User: How does a small protein grip a surface that mixes greasy patches with charged groups, which are costly to strip of water? The target is a VapC family toxin from a type II toxin-antitoxin system of Gemmatimonas sp.

Target: MAPGSLHESQAHEQVWTVTRVVIDTGPLVALLNRRDRQHAWVREVLDAVEPPIFTCEAVVSEACFRLGRLDGGPDAALQLIASDVLKIDFRMLPETAAVEGLMRKFANVPMSLADACLVRMTELDA

Starting 71-residue minibinder: MKKIYKFEFDGFKGILVSDIDFESEEEIKEKIEKIKEKFNLTDSELAHFLLKNGFILVELPNGEEIISFPR

A model of the two together, with the target as the first chain:
């Protein structure tokens, strides 16, 4: 860390040039759950990023399940999509063979469906 | 106490938050290179592996940034 903390938006902007941000289940849950230890950090990081933030449906499904104990938790996740803050630009059907291959390759360090979809999503972006 | 390490190598950039004391950025780089070679990982696969193992932000060589949390 330079002279400031990881959470300072100025330090983040100086280190990174960001063209596209992809979000996994953990940060999405942290963003929507104010009690999460990482909530403030995720908010600060994402405040420096222009929408939309990209993900896949498998991640949203995991997030909704984990947010189910919060009143309005799953609804909040869906509202991020409805407002174009969170964008789903991955279609699994044409990628099923590649996703299956990823899960098989990493069976011993198990990769969830959401993990495999995110990996495939970043492969398509390259 | 958790420590924050920045690293850059081979077009990747990242931030690692860990309880492990690394002696240098080169130690982190060497471990990452060994993992990539051992498991024959693509850049996307490596980025995701790193994010599951203590990295909280990884930028791929193409400029795409992934944000995740270790468990």

Expert: It must cover the greasy patches while giving buried polar groups partners. All structures and binding effects here come from computation, not experiment.

User: Binder L41, in a loop, rests on target F106. Is L41->K tolerated without loss of affinity?

Expert: No, predicted affinity falls, and the variant cannot be placed reliably. A charge probably suits that aromatic neighbor poorly.

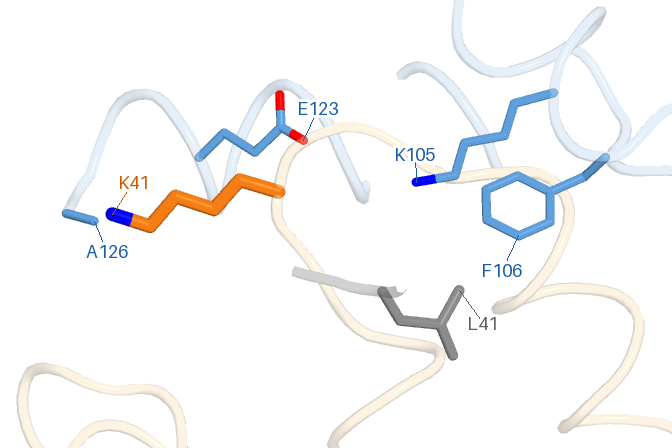
L41->K overlaid on the earlier pose near target K105 and F106, with the old side chain gray, the new orange and target residues blue. Each close-up shows one of several predicted models, with close polar atoms joined by dashes; some don't hold up in repeat predictions, and the text doesn't count them.

User: Binder K13 lies against target W16, while N62 grazes T19, D125 and A126. Is the variant with K13->F and N62->L tighter or looser?

Expert: Far looser, by prediction. Its position on the target is uncertain, so contacts cannot say which substitution matters.

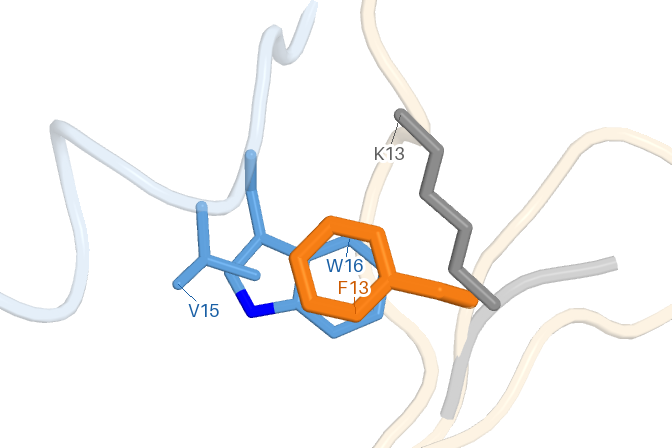
K13->F overlaid on the earlier pose near target V15 and W16.

User: Binder E64 touches target R20, V22, T122 and D125, forming a salt bridge with R20. Tell me whether E64->S affects binding.

Expert: It seems to: predicted binding improves, making this the current lead. Serine keeps T122 and hydrogen-bonds to D125, while binder N62 gains a bond to T122's backbone. Removing repulsion from D125 probably outweighs the lost salt bridge.

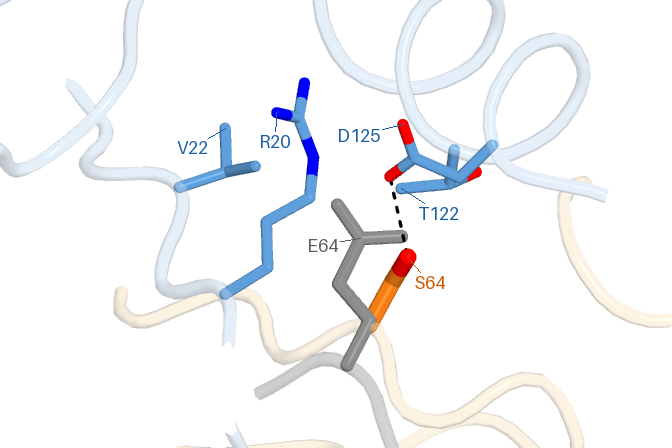
E64->S with target R20, V22, T122 and D125.

User: Binder F55 has no lasting target contact. Is F55->I tolerated?

Expert: No, modelled affinity drops. Isoleucine makes no lasting contact either, so the interface offers no explanation.

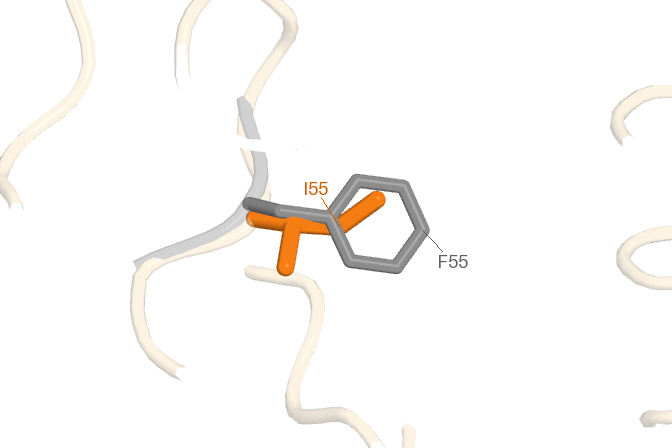
F55->I, with no target residue close enough to draw.

User: Binder H48, on a helix, meets target F106, M111, D115 and V119. Is H48->F tighter or looser than the current lead?

Expert: Tighter in the prediction, and it carries forward. Phenylalanine keeps those neighbors and adds V109. A nonpolar ring likely suits this mostly greasy patch better.

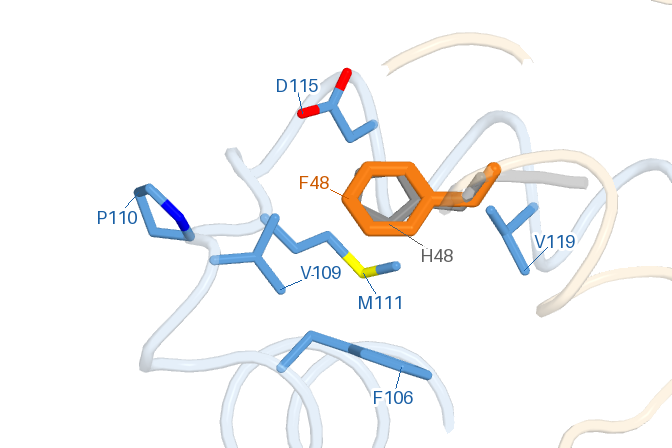
H48->F with target F106, V109, M111, D115 and V119.

User: Binder N62 hydrogen-bonds to the target backbone at T122 and D125; E65 pairs backbones with R20 and V22 and touches V21. Do N62->S and E65->L affect binding?

Expert: They seem to: computed binding improves, and both join the current lead. Serine sits against A126, while leucine retains the strand pairing and covers W16 and V18. That nonpolar cover may help, though neither substitution is isolated.

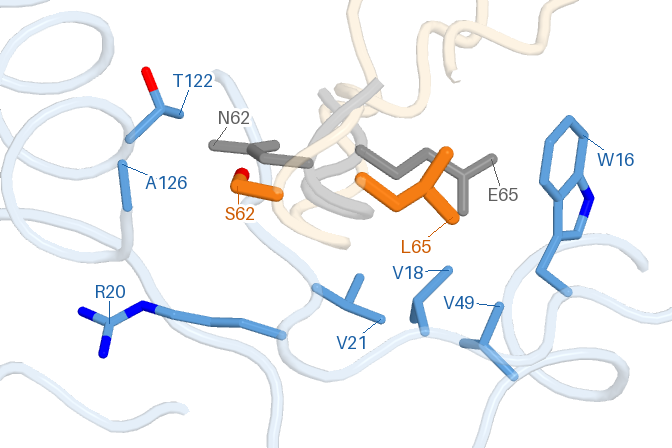
E65->L and N62->S with target W16, V18, T122 and A126.

User: Binder S44 hydrogen-bonds to target T122 and E123's backbone. Is S44->A tolerated?

Expert: No, predicted affinity is lower. Alanine touches both residues but loses the hydrogen bonds, suggesting that the hydroxyl matters.

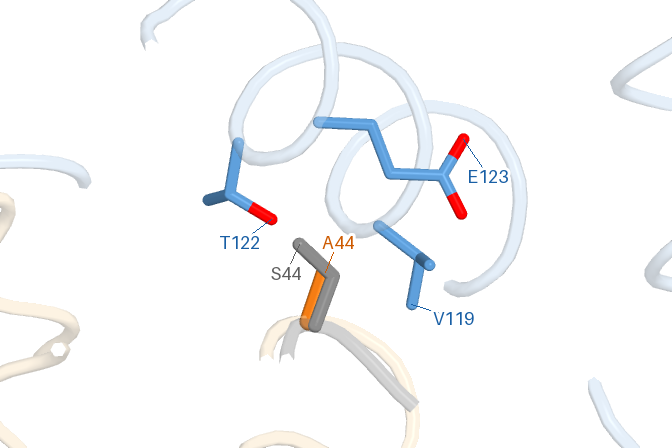
S44->A with target V119, T122 and E123.

User: Binder F39 just brushes target K105. Is F39->L tighter or looser?

Expert: Neither; modelled affinity roughly matches the current lead, which stays. Leucine brushes K105 too, so the ring seems dispensable.

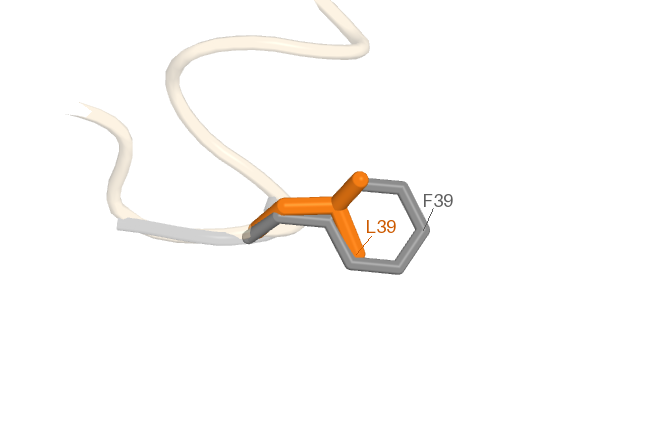
F39->L, with no target residue close enough to draw.

User: Binder K6 skims target Q10 and Q14. Tell me whether K6->S affects binding.

Expert: It doesn't appear to in the prediction, and it is not kept. Serine has no lasting contact, so those glancing touches probably contribute little.

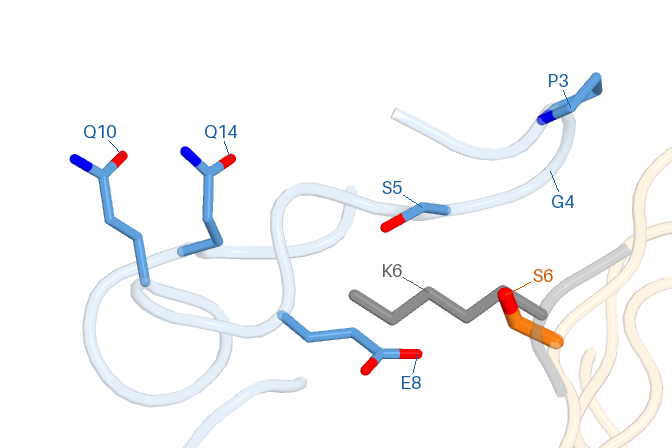
K6->S with target Q10 and Q14.

User: Binder G14 grazes target W16, and F55 stays off the interface. Are G14->I and F55->I tolerated together?

Expert: No, computed affinity declines. Neither isoleucine settles against the target. F55->I is unfavorable alone, leaving the effect of G14->I unclear.

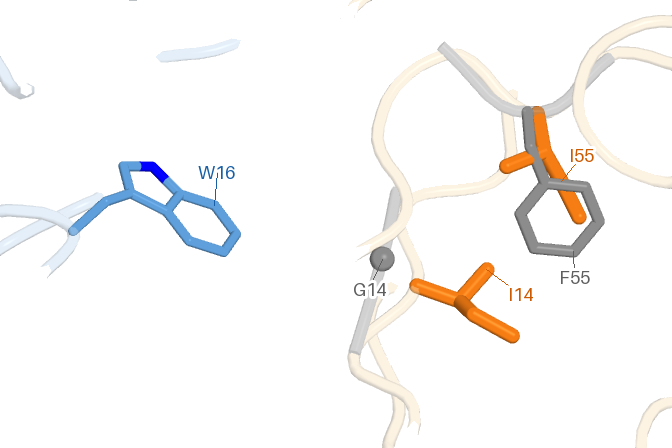
G14->I and F55->I with target W16.

User: Binder I4 rests on target Q10. Is I4->Y tighter or looser?

Expert: Neither, by prediction, so isoleucine stays. Tyrosine leaves Q10 and only grazes W41, suggesting a peripheral position.

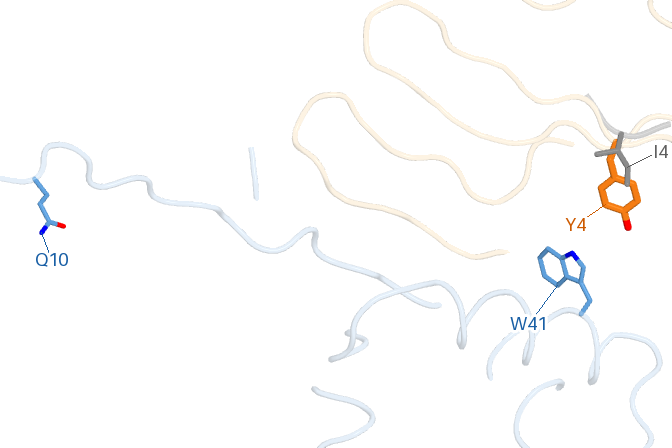
I4->Y with target Q10 and W41.

User: Binder I4 touches target Q10, S44 bonds to T122 and E123, and L65 covers W16 and V18. Do I4->G, S44->A and L65->M affect binding?

Expert: They seem to: predicted binding weakens. Glycine loses Q10, alanine loses the hydrogen bonds, and methionine keeps leucine's contacts while adding V21. S44->A could account for the decline, so methionine's own effect is unknown.

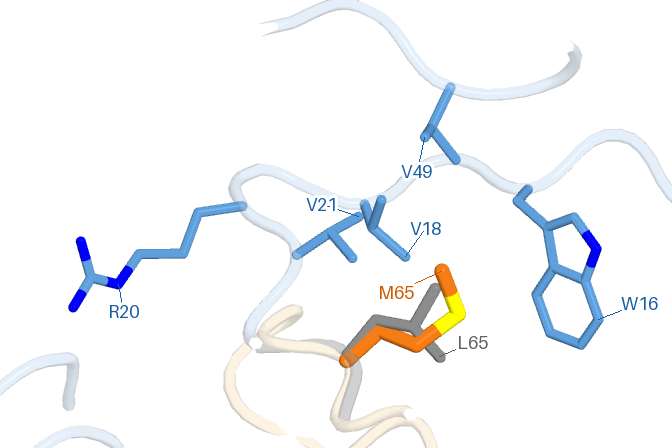
L65->M with target W16, V18 and V21.

User: With binder F39 brushing target K105 and S44 bonding to T122 and E123, is F39->L plus S44->A tolerated?

Expert: No, modelled affinity falls. Leucine still brushes K105, alanine touches only E123, and binder S64 loses its bond to D125. The single substitutions point to S44->A as the cause.

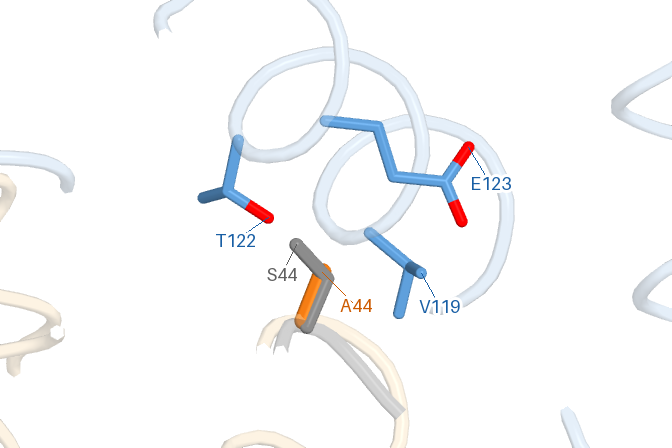
S44->A with target V119, T122 and E123.

User: Besides S44 at target T122 and E123, the binder has F69 against G26, P27, Q38, W41 and V42. Is S44->R with F69->M tighter or looser?

Expert: Much looser, as predicted affinity goes. Arginine bonds to T122's backbone in place of serine's two bonds; methionine gains A30 but loses W41 and V42. Arginine's bulk may be disruptive, but the effects are not separated.

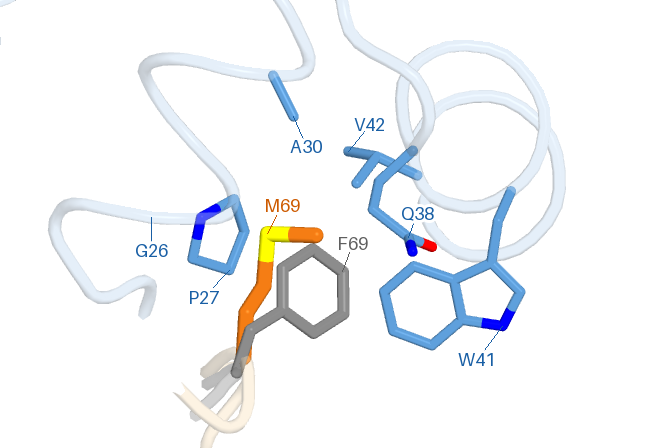
F69->M with target P27, A30, W41 and V42.

User: Binder K6 skims target Q10 and Q14, S68 hydrogen-bonds to D24, and F69 spans the patch from G26 to V42. Tell me whether K6->P, S68->G and F69->L affect binding.

Expert: They don't appear to in the model, and none is kept. Proline has no lasting contact, glycine loses D24, and leucine retains only G26, P27 and Q38. Binder F49 newly meets target F106 and V109, perhaps compensating. Losing the ring at 69 need not be costly.

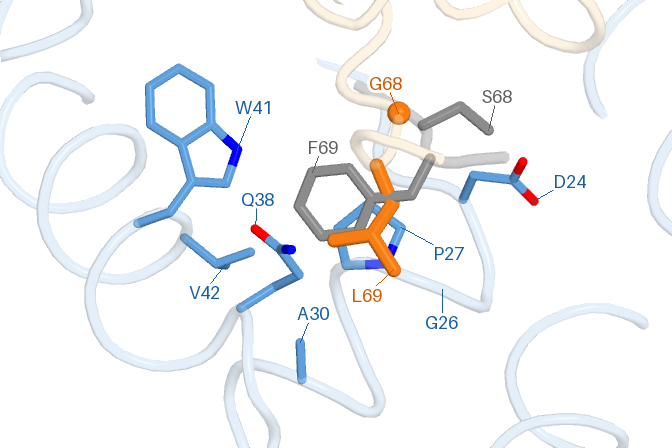
F69->L and S68->G with target D24, P27, W41 and V42.

User: Binder G14 grazes target W16, while L65 covers W16 and V18. Are G14->I and L65->E tolerated?

Expert: No, predicted affinity drops. Isoleucine merely grazes W16; glutamate keeps the strand pairing but gives up the nonpolar packing. That fits a preference for leucine at 65, though G14->I may contribute.

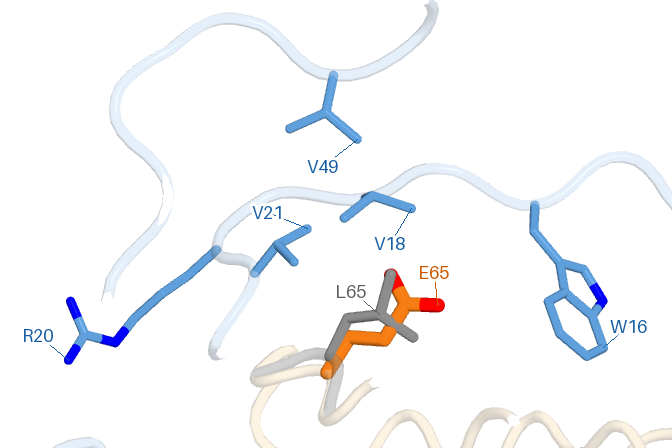
L65->E with target W16 and V18.

User: Binder V58 has no lasting target contact; I67 touches target V21, P27 and V45 and pairs backbones with V22 and D24. Is V58->I with I67->K tighter or looser?

Expert: Far looser in the prediction. Position 58 remains off the interface, while lysine keeps the pairing and V45 but loses V21 and P27. A charge among nonpolar neighbors is the likely, though unisolated, cause.

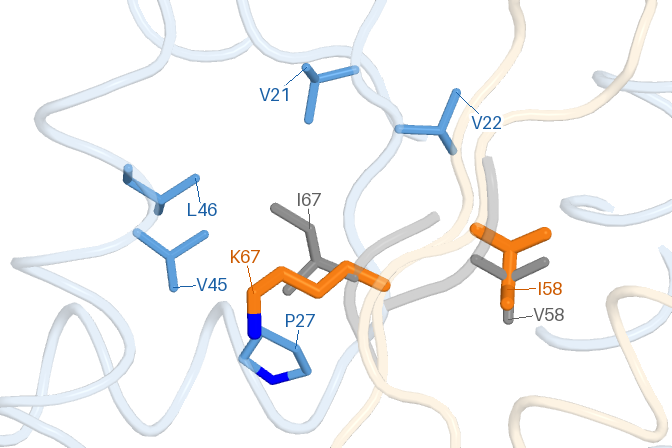
I67->K and V58->I with target V21, P27 and V45.

User: Binder D10 and F49 lack lasting target contacts, and F39 brushes target K105. Do D10->N, F39->L and F49->L affect binding?

Expert: They seem to: predicted binding improves, and all three are kept. L49 settles against target F106, binder L57 gains V45, and N10 and L39 make no lasting contact. Better packing at 49 is plausible, since F39->L alone changes little, but D10->N could also matter.

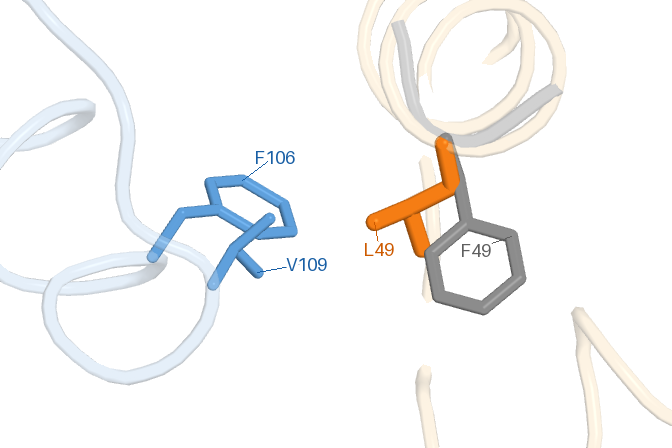
F49->L with target F106 and V109.

User: Which design is best overall?

Expert: That last variant, predicted to bind far better than the start, with a confidently modelled interface. It carries D10->N, F39->L, H48->F, F49->L, N62->S, E64->S and E65->L.

Final design: MKKIYKFEFNGFKGILVSDIDFESEEEIKEKIEKIKEKLNLTDSELAFLLLKNGFILVELPSGSLIISFPR

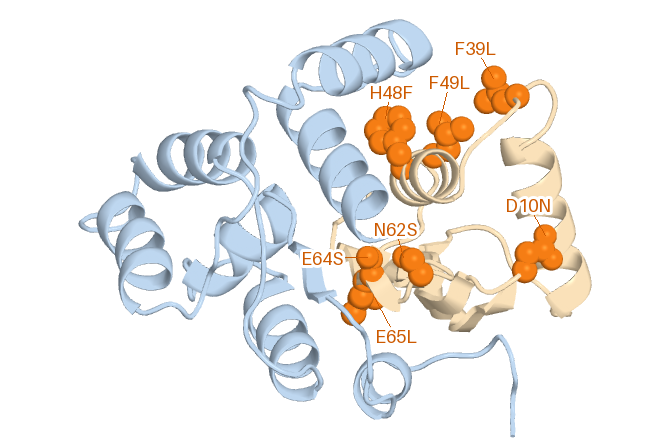
The final complex, with the target pale blue, the binder pale orange and changed side chains as orange spheres.

User: What does this target want from a binder?

Expert: The predictions favor nonpolar binder residues around target F106: leucine at 41, phenylalanine at 48 and possibly leucine at 49. They also favor a strand paired with target R20, V22 and D24, apparently with nonpolar side chains at 65 and 67 covering W16, V18, V21 and P27. Serines at binder 44 and 64 supply hydrogen bonds to target T122, E123 and D125. Binder E45 and K52 form salt bridges with target K105 and D115, though neither is varied.

The predictions argue against lysine at binder 41, alanine at 44, glutamate at 64 and isoleucine at 55, and less certainly against charges at 65 and 67. Positions 4, 6 and 39 look more forgiving.